Biochemist: The target is the DUF6916 domain-containing protein, a bacterial domain, and the binder is a nanobody. Residues are numbered sequentially along each chain as shown, not by an antibody scheme.
Target sequence: MVAKLHKQDFEPHLNEQFIVHSNEIGPVEMDLVKVSGQTTGKLESFSLLFCTAEGKAFRHNTCQVTHPAMGDFPLFLGPVDTGKTDGIYYEAVFNYIINNNKEG
Starting nanobody: QVQLQESGGGLVQPGGSLRLSCTASESIISKYNMGWYRQISGKERELVARIGRFGGGTDYSDSVKGRFTITRDNTKNTVYLQMNSLKRGDTAVYYCNAKRLTLDGLTDIWGQGTQVTVSS

Here is the predicted structure of the unmutated complex.
Amino acid sequence: MVAKLHKQDFEPHLNEQFIVHSNEIGPVEMDLVKVSGQTTGKLESFSLLFCTAEGKAFRHNTCQVTHPAMGDFPLFLGPVDTGKTDGIYYEAVFNYIINNNKEG
Amino acid sequence: QVQLQESGGGLVQPGGSLRLSCTASESIISKYNMGWYRQISGKERELVARIGRFGGGTDYSDSVKGRFTITRDNTKNTVYLQMNSLKRGDTAVYYCNAKRLTLDGLTDIWGQGTQVTVSS
């Protein structure tokens, strides 16, 4: 059982490291290098960009992620081509429908 | 044990410049997110600037944006803080910091600090 993740949960941790547990290559130290997103009408969309120096890549998969302040949570991560050569980049993308019926 | 050594602090007039350096005792800073913090007398230690391991990802407090620049030189195992247009409010002890998260937990290393005094 995992609480819903929001952009604001990650913003304080920009440029911090996360441990991403890949079944394919084991634990990987990743840096959160970008948090992007917007709310448009009833849709909250955001993305996370991570970077690692790890020499082996892993394919799109749901990985358990560990961070000292955020605890343990799953992320669906996949490699992305940024054109940069300073590491391997991974992205997680979130799309939520915003529910405004709290008064009901 | 990894140790951080700051240097370059001192007395400077308002409007002046200083360059702080921080060198690690072992050639390992490429594995760490590096930062500069400061403690103004009577206040809590606060972030000044930090620099990630990749792509020049830098972060500055609003009070120093445009005046201070953090850089790292992994070949010299050193991180720098270039401080321009110094103000009296920049007077503080400046600390170098190195952070790395591994399976064993968070490593959080601090230097001893270097005094910067901005005064006529």
């Amino acid at each position: 059982m995992v609480a819903k993740l929001h952009k604001q949960d990650f913003e304080p941790h920009l440029n911090e490291q996360f441990i991403v547990h890949s079944n394919e290559i084991g634990p990987v130290e990743m840096d959160l290098v970008k948090v992007s997103g917007q709310t448009t009408g009833k849709l909250e969309s955001f993305s996370l960009l991570f970077c690692t120096a790890e020499g082996k890549a892993f394919r799109h998969n749901t990985c358990q992620v560990t961070h000292p302040a955020m605890g343990d949570f799953p992320l669906f991560l996949g490699p992305v081509d940024t054109g940069k050569t300073d590491g391997i980049y991974y992205e997680a993308v979130f799309n939520y429908i915003i529910n405004n019926n709290k008064e009901g | 044990q990894v140790q951080l050594q700051e240097s370059g602090g001192g007395l400077v007039q308002p409007g002046g410049s200083l360059r702080l350096s921080c060198t690690a005792s072992e050639s390992i800073i490429s594995k760490y997110n590096m930062g500069w913090y400061r403690q103004i007398s009577g206040k809590e230690r606060e972030l000044v600037a930090r620099i990630g391991r990749f792509g020049g990802g830098t972060d500055y407090s609003d009070s120093v944006k445009g005046r201070f620049t953090i850089t790292r030189d992994n070949t010299k195992n050193t991180v720098y803080l270039q401080m321009n247009s110094l103000k009296r409010g920049d007077t503080a002890v400046y600390y170098c910091n190195a952070k790395r998260l591994t399976l064993d937990g968070l490593t959080d290393i601090w230097g001893q600090g270097t005094q910067v005094t901005v005064s006529s």
What does the binding site look like?

Structural biologist: It is mixed. The target offers strand residues such as Gln17, Phe18, Ile19, Pro27, Glu29, Asp31 and Val33, and loop residues including Leu14, Pro68 and Asp86. So greasy patches sit beside acidic ones. Structures and outcomes alike are computed, not measured: each verdict on binding rests on how well a modelled interface is scored.

In the starting model, the binder's CDR2 brings Arg50 to target Glu16, Arg53 to target Glu29 and Asp31, and Phe54 to target Asp31, Cys51, Thr52 and Ala53. Gly55 makes a backbone hydrogen bond to target Asp86. In CDR1, Asn33 bonds to the backbone of target Asn15. From CDR3, Arg100 pairs with target Glu29, Leu101 covers target Gln17, Phe18, Ile19 and Pro68, and Leu103 rests on target Pro27.

Biochemist: The first trial joins D59Y in CDR2 with L103F in CDR3. What happens?

Structural biologist: Asp59 only grazes target Asn15, while Leu103 sits against target Pro27. The pair comes out behind in the prediction, so the template stays as it is. The model settles on no pose it trusts, which leaves no new contacts to read. Perhaps the added aromatic bulk is hard to fit, but the trial can't say which mutation is at fault.

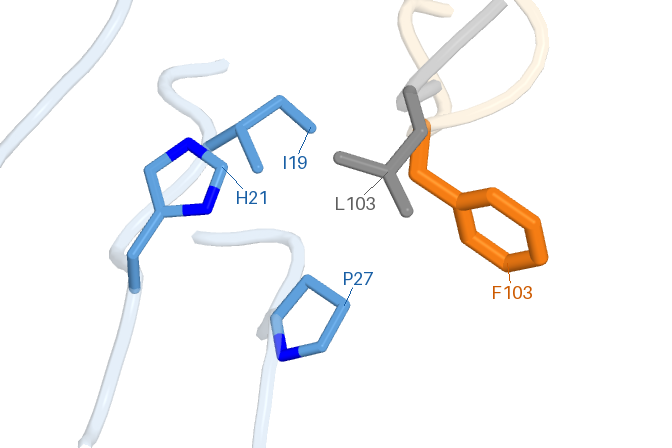
Close-up of L103F, with the old side chain in gray, the new one in orange and target residues Ile19, His21 and Pro27 in blue. These views use one predicted model apiece and draw its polar contacts as dashes; the text follows the consensus of the predictions, so the two can differ.

Biochemist: Next, G57D in CDR2 goes in with R100G in CDR3. What is at stake there?

Structural biologist: Gly57 has only a marginal contact with target Asn15, but Arg100 forms a salt bridge with target Glu29. Predicted affinity decreases sharply, and the template is kept. Again the pose is unreliable. R100G removes a positive charge that faces an acidic residue, a plausible cause, though G57D is not cleared.

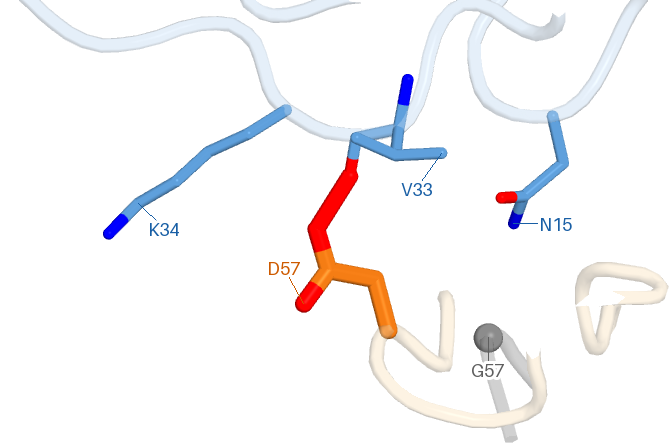
Close-up of G57D, with target residues Asn15, Val33 and Lys34.

Biochemist: Now two tyrosines in CDR3: K99Y and L101Y. What do the old residues do?

Structural biologist: Lys99 has a slight contact with target Gln17. Leu101 does far more: its backbone hydrogen-bonds to target Gln17, and its side chain packs against target Gln17, Phe18, Ile19 and Pro68. The double mutant underperforms in silico and is dropped. With no dependable pose, the contacts don't explain the loss or divide it between the two.

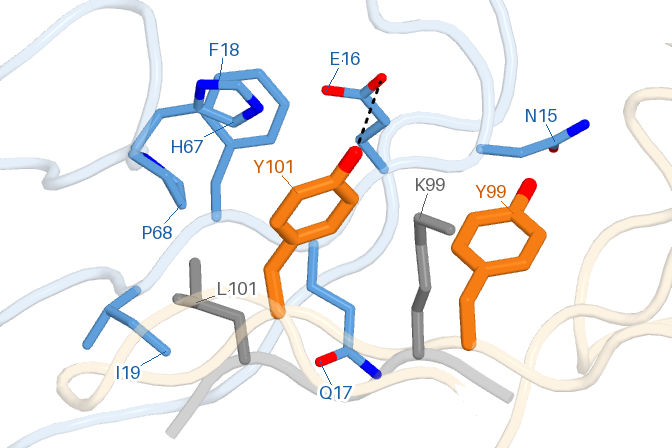
Close-up of K99Y and L101Y, with target residues Asn15, Glu16, Gln17, Phe18, Ile19, His67 and Pro68.

Biochemist: What about R53S in CDR2 together with T102G in CDR3?

Structural biologist: Arg53 lies on target Gln17, forms salt bridges with target Glu29 and Asp31, and hydrogen-bonds to the backbone of Glu29. Thr102 lightly touches target Ile19 and Glu29. The predicted effect is negative, and the template doesn't change. No firm pose emerges. Serine carries no charge to answer the two acids, which probably matters, but T102G is a second suspect.

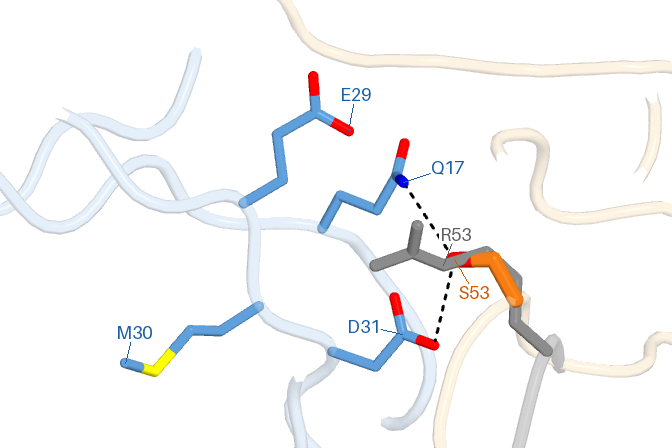
Close-up of R53S, with target residues Gln17, Glu29, Met30 and Asp31.

Biochemist: L103A, on its own, trims the leucine that rests on target Pro27. Does it matter?

Structural biologist: It does: this one outperforms the template in silico and becomes the new template. Ala103 still packs on target Pro27, and the binder's Thr102 now packs on target Glu29. A smaller side chain seems to be enough at this spot, and may sit more comfortably.

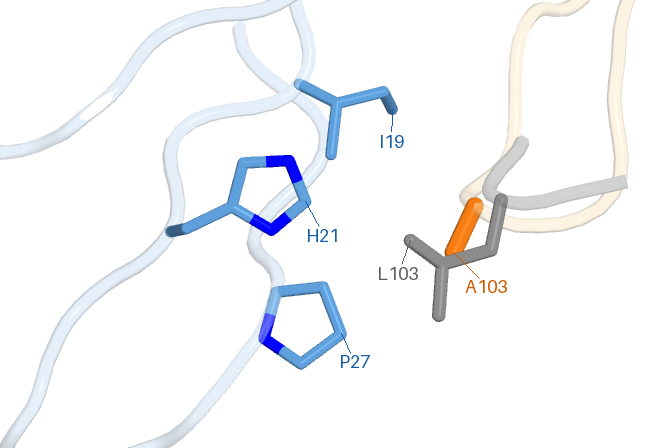
Close-up of L103A, with target residues Ile19, His21 and Pro27.

Biochemist: The following trial pairs F54N in CDR2 with A103L, which restores the leucine. What does Phe54 hold at this point?

Structural biologist: It packs on target Asp31, Cys51, Thr52, Ala53 and Asp86, while Ala103 covers target Pro27. The outcome is a predicted loss, so neither mutation is carried forward. Asn54 has no lasting contact with the target, although Leu103 regains Pro27 and the backbone of Gly57 gains a hydrogen bond to target Asn15. Swapping a greasy ring for a small polar group likely costs packing, but A103L may share the blame.

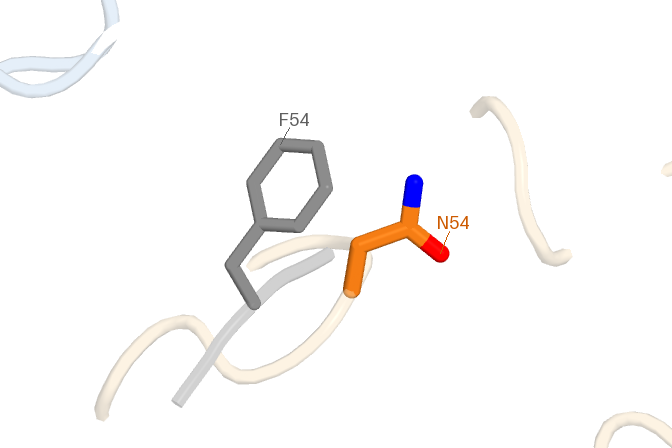
Close-up of F54N, with the old binder laid onto the new pose; no target residue is close enough to be drawn.

Biochemist: Then F54Y comes with L101Y. Both residues have broad contacts, so what does the prediction say?

Structural biologist: Phe54 touches the same five target residues as before, and Leu101 keeps its backbone bond to target Gln17 and its greasy packing. The result is level with the template, which stays. Tyr54 packs on target Asp31, Cys51 and Ala53 and hydrogen-bonds to the backbone of Ala53. Tyr101 keeps the backbone bond and packs on target Gln17, Ile19, His67 and Pro68. Tyrosine is also aromatic, which may be why much of the packing survives.

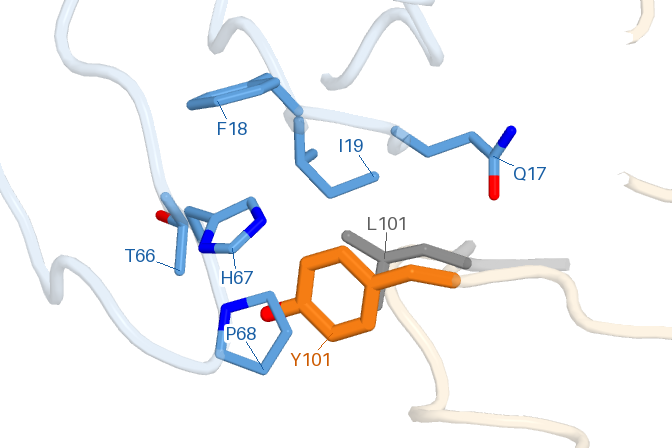
Close-up of L101Y, with target residues Gln17, Phe18, Ile19, Thr66, His67 and Pro68.

Biochemist: F54P now tests position 54 by itself. How much depends on that ring?

Structural biologist: Less than its contacts suggest. Phe54 still packs on those five target residues, yet the swap leaves predicted affinity essentially unchanged, and the template is retained. Pro54 only brushes target Cys51 and Asp86, and Thr102 loses Glu29. Gly57 gains a backbone hydrogen bond to target Asn15, which may offset part of the loss.

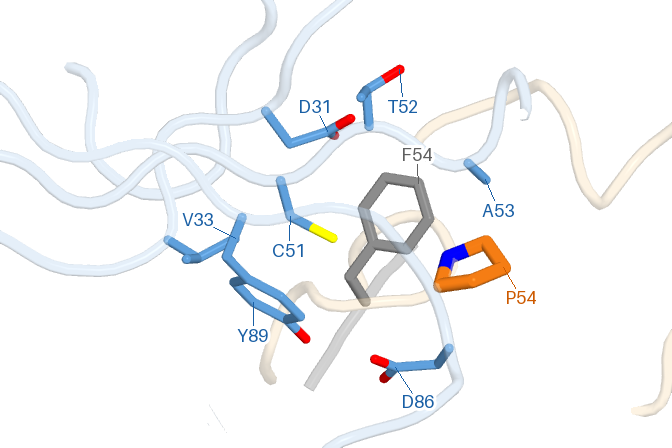
Close-up of F54P, with target residues Asp31, Val33, Cys51, Thr52, Ala53, Asp86 and Tyr89.

Biochemist: Two CDR2 glycines change next: G52Y and G55H. What were they contributing?

Structural biologist: Gly52 has a faint contact with target Asn15, and Gly55 gives a backbone hydrogen bond to target Asp86. The pair comes out ahead in the prediction, and both mutations enter the template. Tyr52 packs on target Asn15, and His55 packs on target Val33. There is a price: Arg50 loses its salt bridge with target Glu16. The likely gain is side-chain surface where glycine has none, though the two effects can't be separated here.

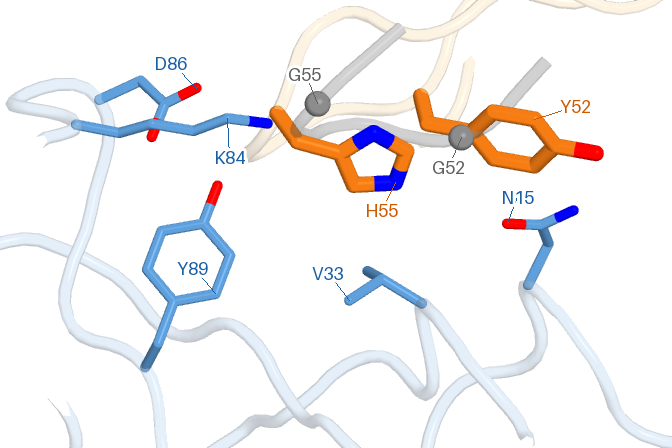
Close-up of G52Y and G55H, with target residues Asn15, Val33, Lys84, Asp86 and Tyr89.

Biochemist: R53Y is tried alone. Can an aromatic ring stand in for the arginine?

Structural biologist: Arg53 packs on target Gln17 and Asp31 and forms salt bridges with target Glu29 and Asp31. With tyrosine there is a large predicted loss, and the template keeps its arginine. The pose can't be trusted, but the likeliest reason is simple: tyrosine has no positive charge for the two acids.

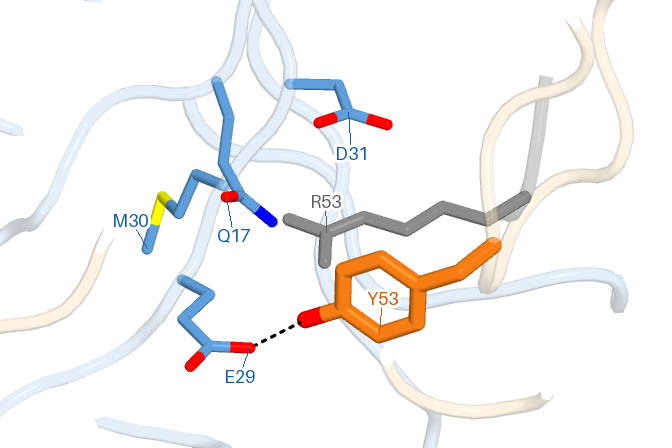
Close-up of R53Y, with target residues Gln17, Glu29, Met30 and Asp31.

Biochemist: F54V in CDR2 is then combined with L106T in CDR3. What do those residues touch?

Structural biologist: Phe54 now packs on target Glu29, Asp31, Cys51, Thr52 and Ala53; Leu106 has no steady contact. The predicted effect is positive, and both mutations join the template. Val54 packs on target Asp31 and Val33, and Thr106 just reaches target Pro68. Valine is smaller but still greasy, which may suit target Val33. How much L106T adds is unknown.

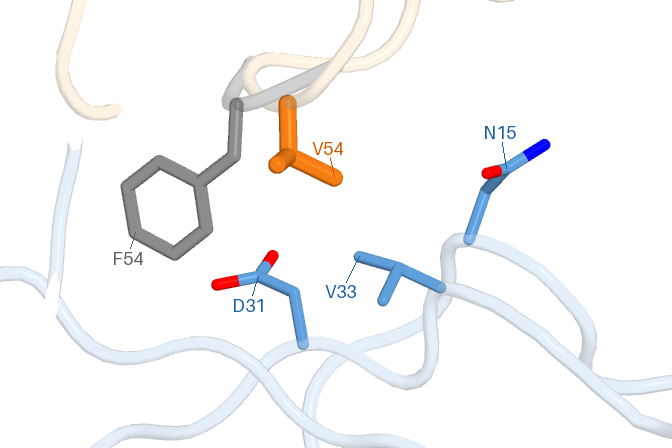
Close-up of F54V, with the old binder laid onto the new pose and target residues Asn15, Asp31 and Val33.

Biochemist: Positions 52 and 55 come up again, with Y52R and H55G together. What is at risk?

Structural biologist: Tyr52's packing on target Asn15 and His55's packing on target Val33. The double mutant falls far behind in the prediction, and the template stands. There is no trustworthy pose. Losing both side chains' packing may be the cause, but the trial doesn't say which loss counts more.

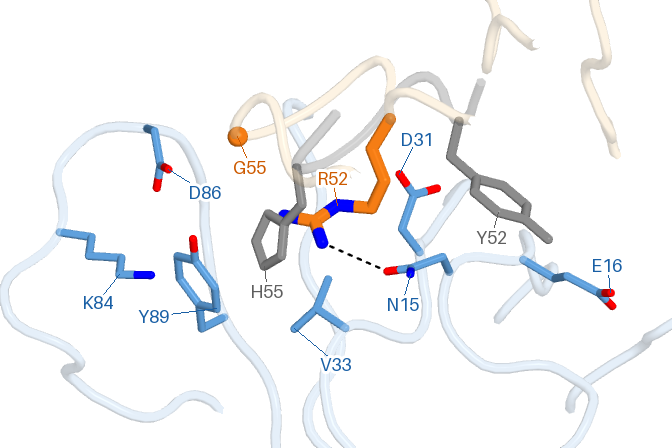
Close-up of Y52R and H55G, with target residues Asn15, Glu16, Asp31, Val33, Lys84, Asp86 and Tyr89.

Biochemist: And Y52G with A103L?

Structural biologist: Tyr52 packs on target Asn15 and Ala103 on target Pro27. Predicted affinity drops heavily, and neither mutation is kept. The model again gives no pose to rely on. Glycine takes away the whole aromatic side chain, a reasonable suspect, while A103L remains a possible contributor.

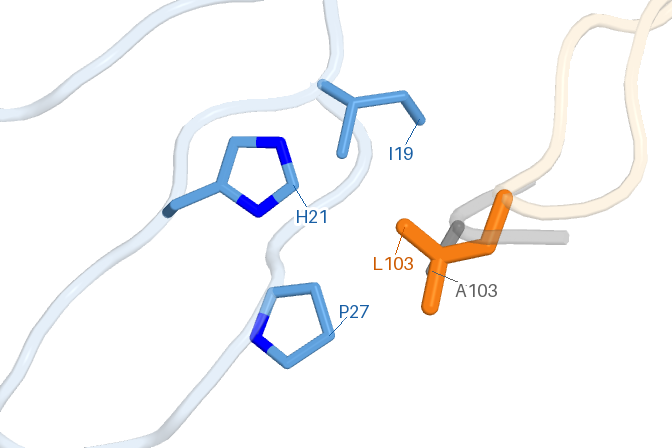
Close-up of A103L, with target residues Ile19, His21 and Pro27.

Biochemist: Y32F in CDR1 removes a single hydroxyl. Does Tyr32 meet the target at all?

Structural biologist: Not steadily, and neither does Phe32. The prediction shows no real difference, so the template is left alone. That fits a residue outside the main contact area.

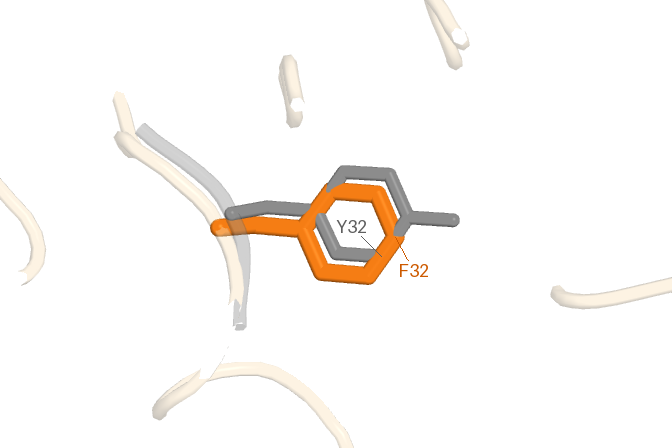
Close-up of Y32F; no target residue is close enough to be drawn.

Biochemist: Y52H isolates position 52. Could histidine do tyrosine's job on target Asn15?

Structural biologist: By contacts alone, it might seem so, yet it underperforms in silico by a wide margin, and Tyr52 stays in the template. His52 packs on target Asn15 and even hydrogen-bonds to its backbone, while Val54 picks up target Cys51. The listed contacts therefore don't explain the drop.

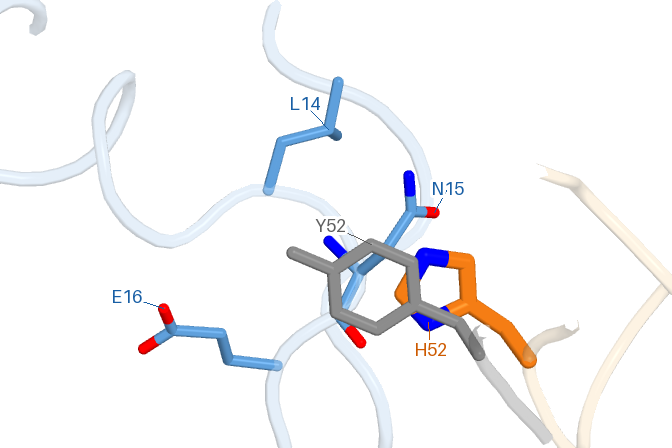
Close-up of Y52H, with target residues Leu14, Asn15 and Glu16.

Biochemist: L101I is a subtle change, with the same atoms in a different branching. What does it do?

Structural biologist: Leu101 holds target Gln17 through its backbone and packs on target Gln17, Phe18, Ile19 and Pro68. Isoleucine brings a predicted loss and is not adopted. Ile101 keeps the backbone bond but packs only on Gln17 and Pro68, even as Asn33 regains its bond to the backbone of target Asn15. The reduced greasy contact is a likely reason.

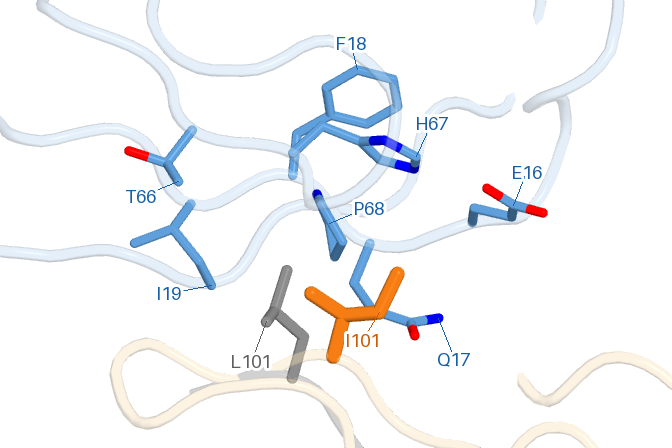
Close-up of L101I, with target residues Glu16, Gln17, Phe18, Ile19, Thr66, His67 and Pro68.

Biochemist: Last, G57P in CDR2. Does Gly57 have a contact to lose?

Structural biologist: No steady one in the current template. Proline gives a predicted gain and is carried forward. Pro57 packs on target Asn15, and Val54 also reaches target Cys51. Proline adds surface that glycine lacks, and its stiffness may help hold the loop.

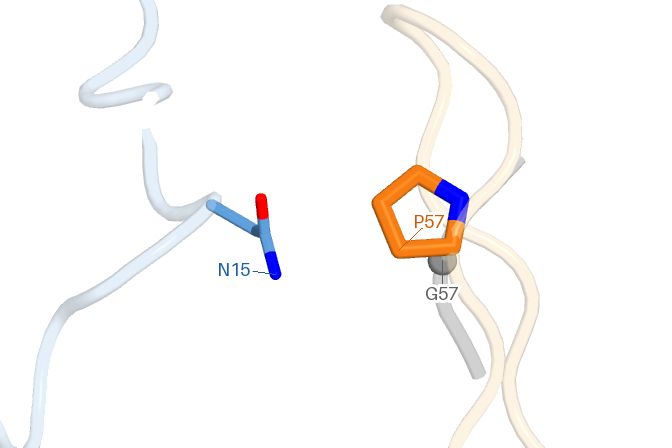
Close-up of G57P, with target residue Asn15.

Biochemist: So which design finishes on top?

Structural biologist: The one that now carries G52Y, F54V, G55H, G57P, L103A and L106T. It is predicted to be far better than the start, with a confident modelled interface. There, His55 hydrogen-bonds to target Asp86 and Tyr89.
Final nanobody: QVQLQESGGGLVQPGGSLRLSCTASESIISKYNMGWYRQISGKERELVARIYRVHGPTDYSDSVKGRFTITRDNTKNTVYLQMNSLKRGDTAVYYCNAKRLTADGTTDIWGQGTQVTVSS

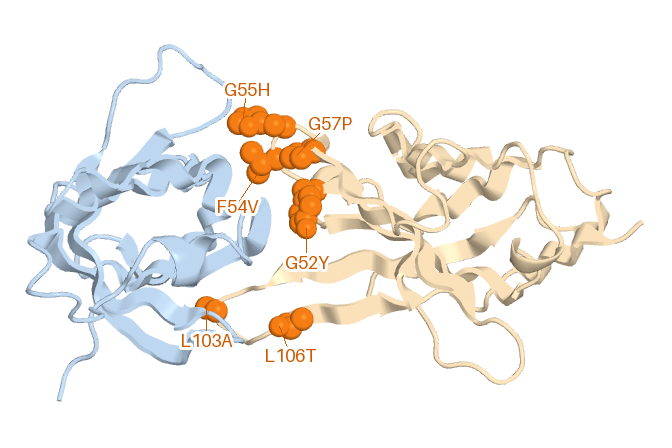
The whole final complex, with the target in pale blue, the binder in pale orange and the side chains that differ from the start as orange spheres.

Biochemist: What does this target want from a binder?

Structural biologist: The predictions favor a positive charge at binder position 53, facing target Glu29 and Asp31: R53Y fails badly alone, and R53S loses in company. Arg100 also faces Glu29 and looks worth keeping, though its only test is tied to G57D.

At 101, they favor leucine against target Phe18, Ile19 and Pro68. Isoleucine is worse; tyrosine is level in one pairing and worse in another. At 103, a small alanine on target Pro27 beats leucine, and larger groups never help.

Tyrosine looks best at 52, beside target Asn15, since histidine alone is far worse. Proline at 57 adds to that contact, while aspartate there fell only alongside R100G. Position 54 is tolerant: valine appears in a winning pair, tyrosine and proline roughly hold level, and asparagine sits in a losing pair. Histidine at 55 looks useful, but was never tested apart from position 52.

What to avoid, then, is removing the charge at 53, crowding 103 or replacing Tyr52. And a good contact list is not enough, as Y52H shows. Whether any of these designs really binds remains unknown.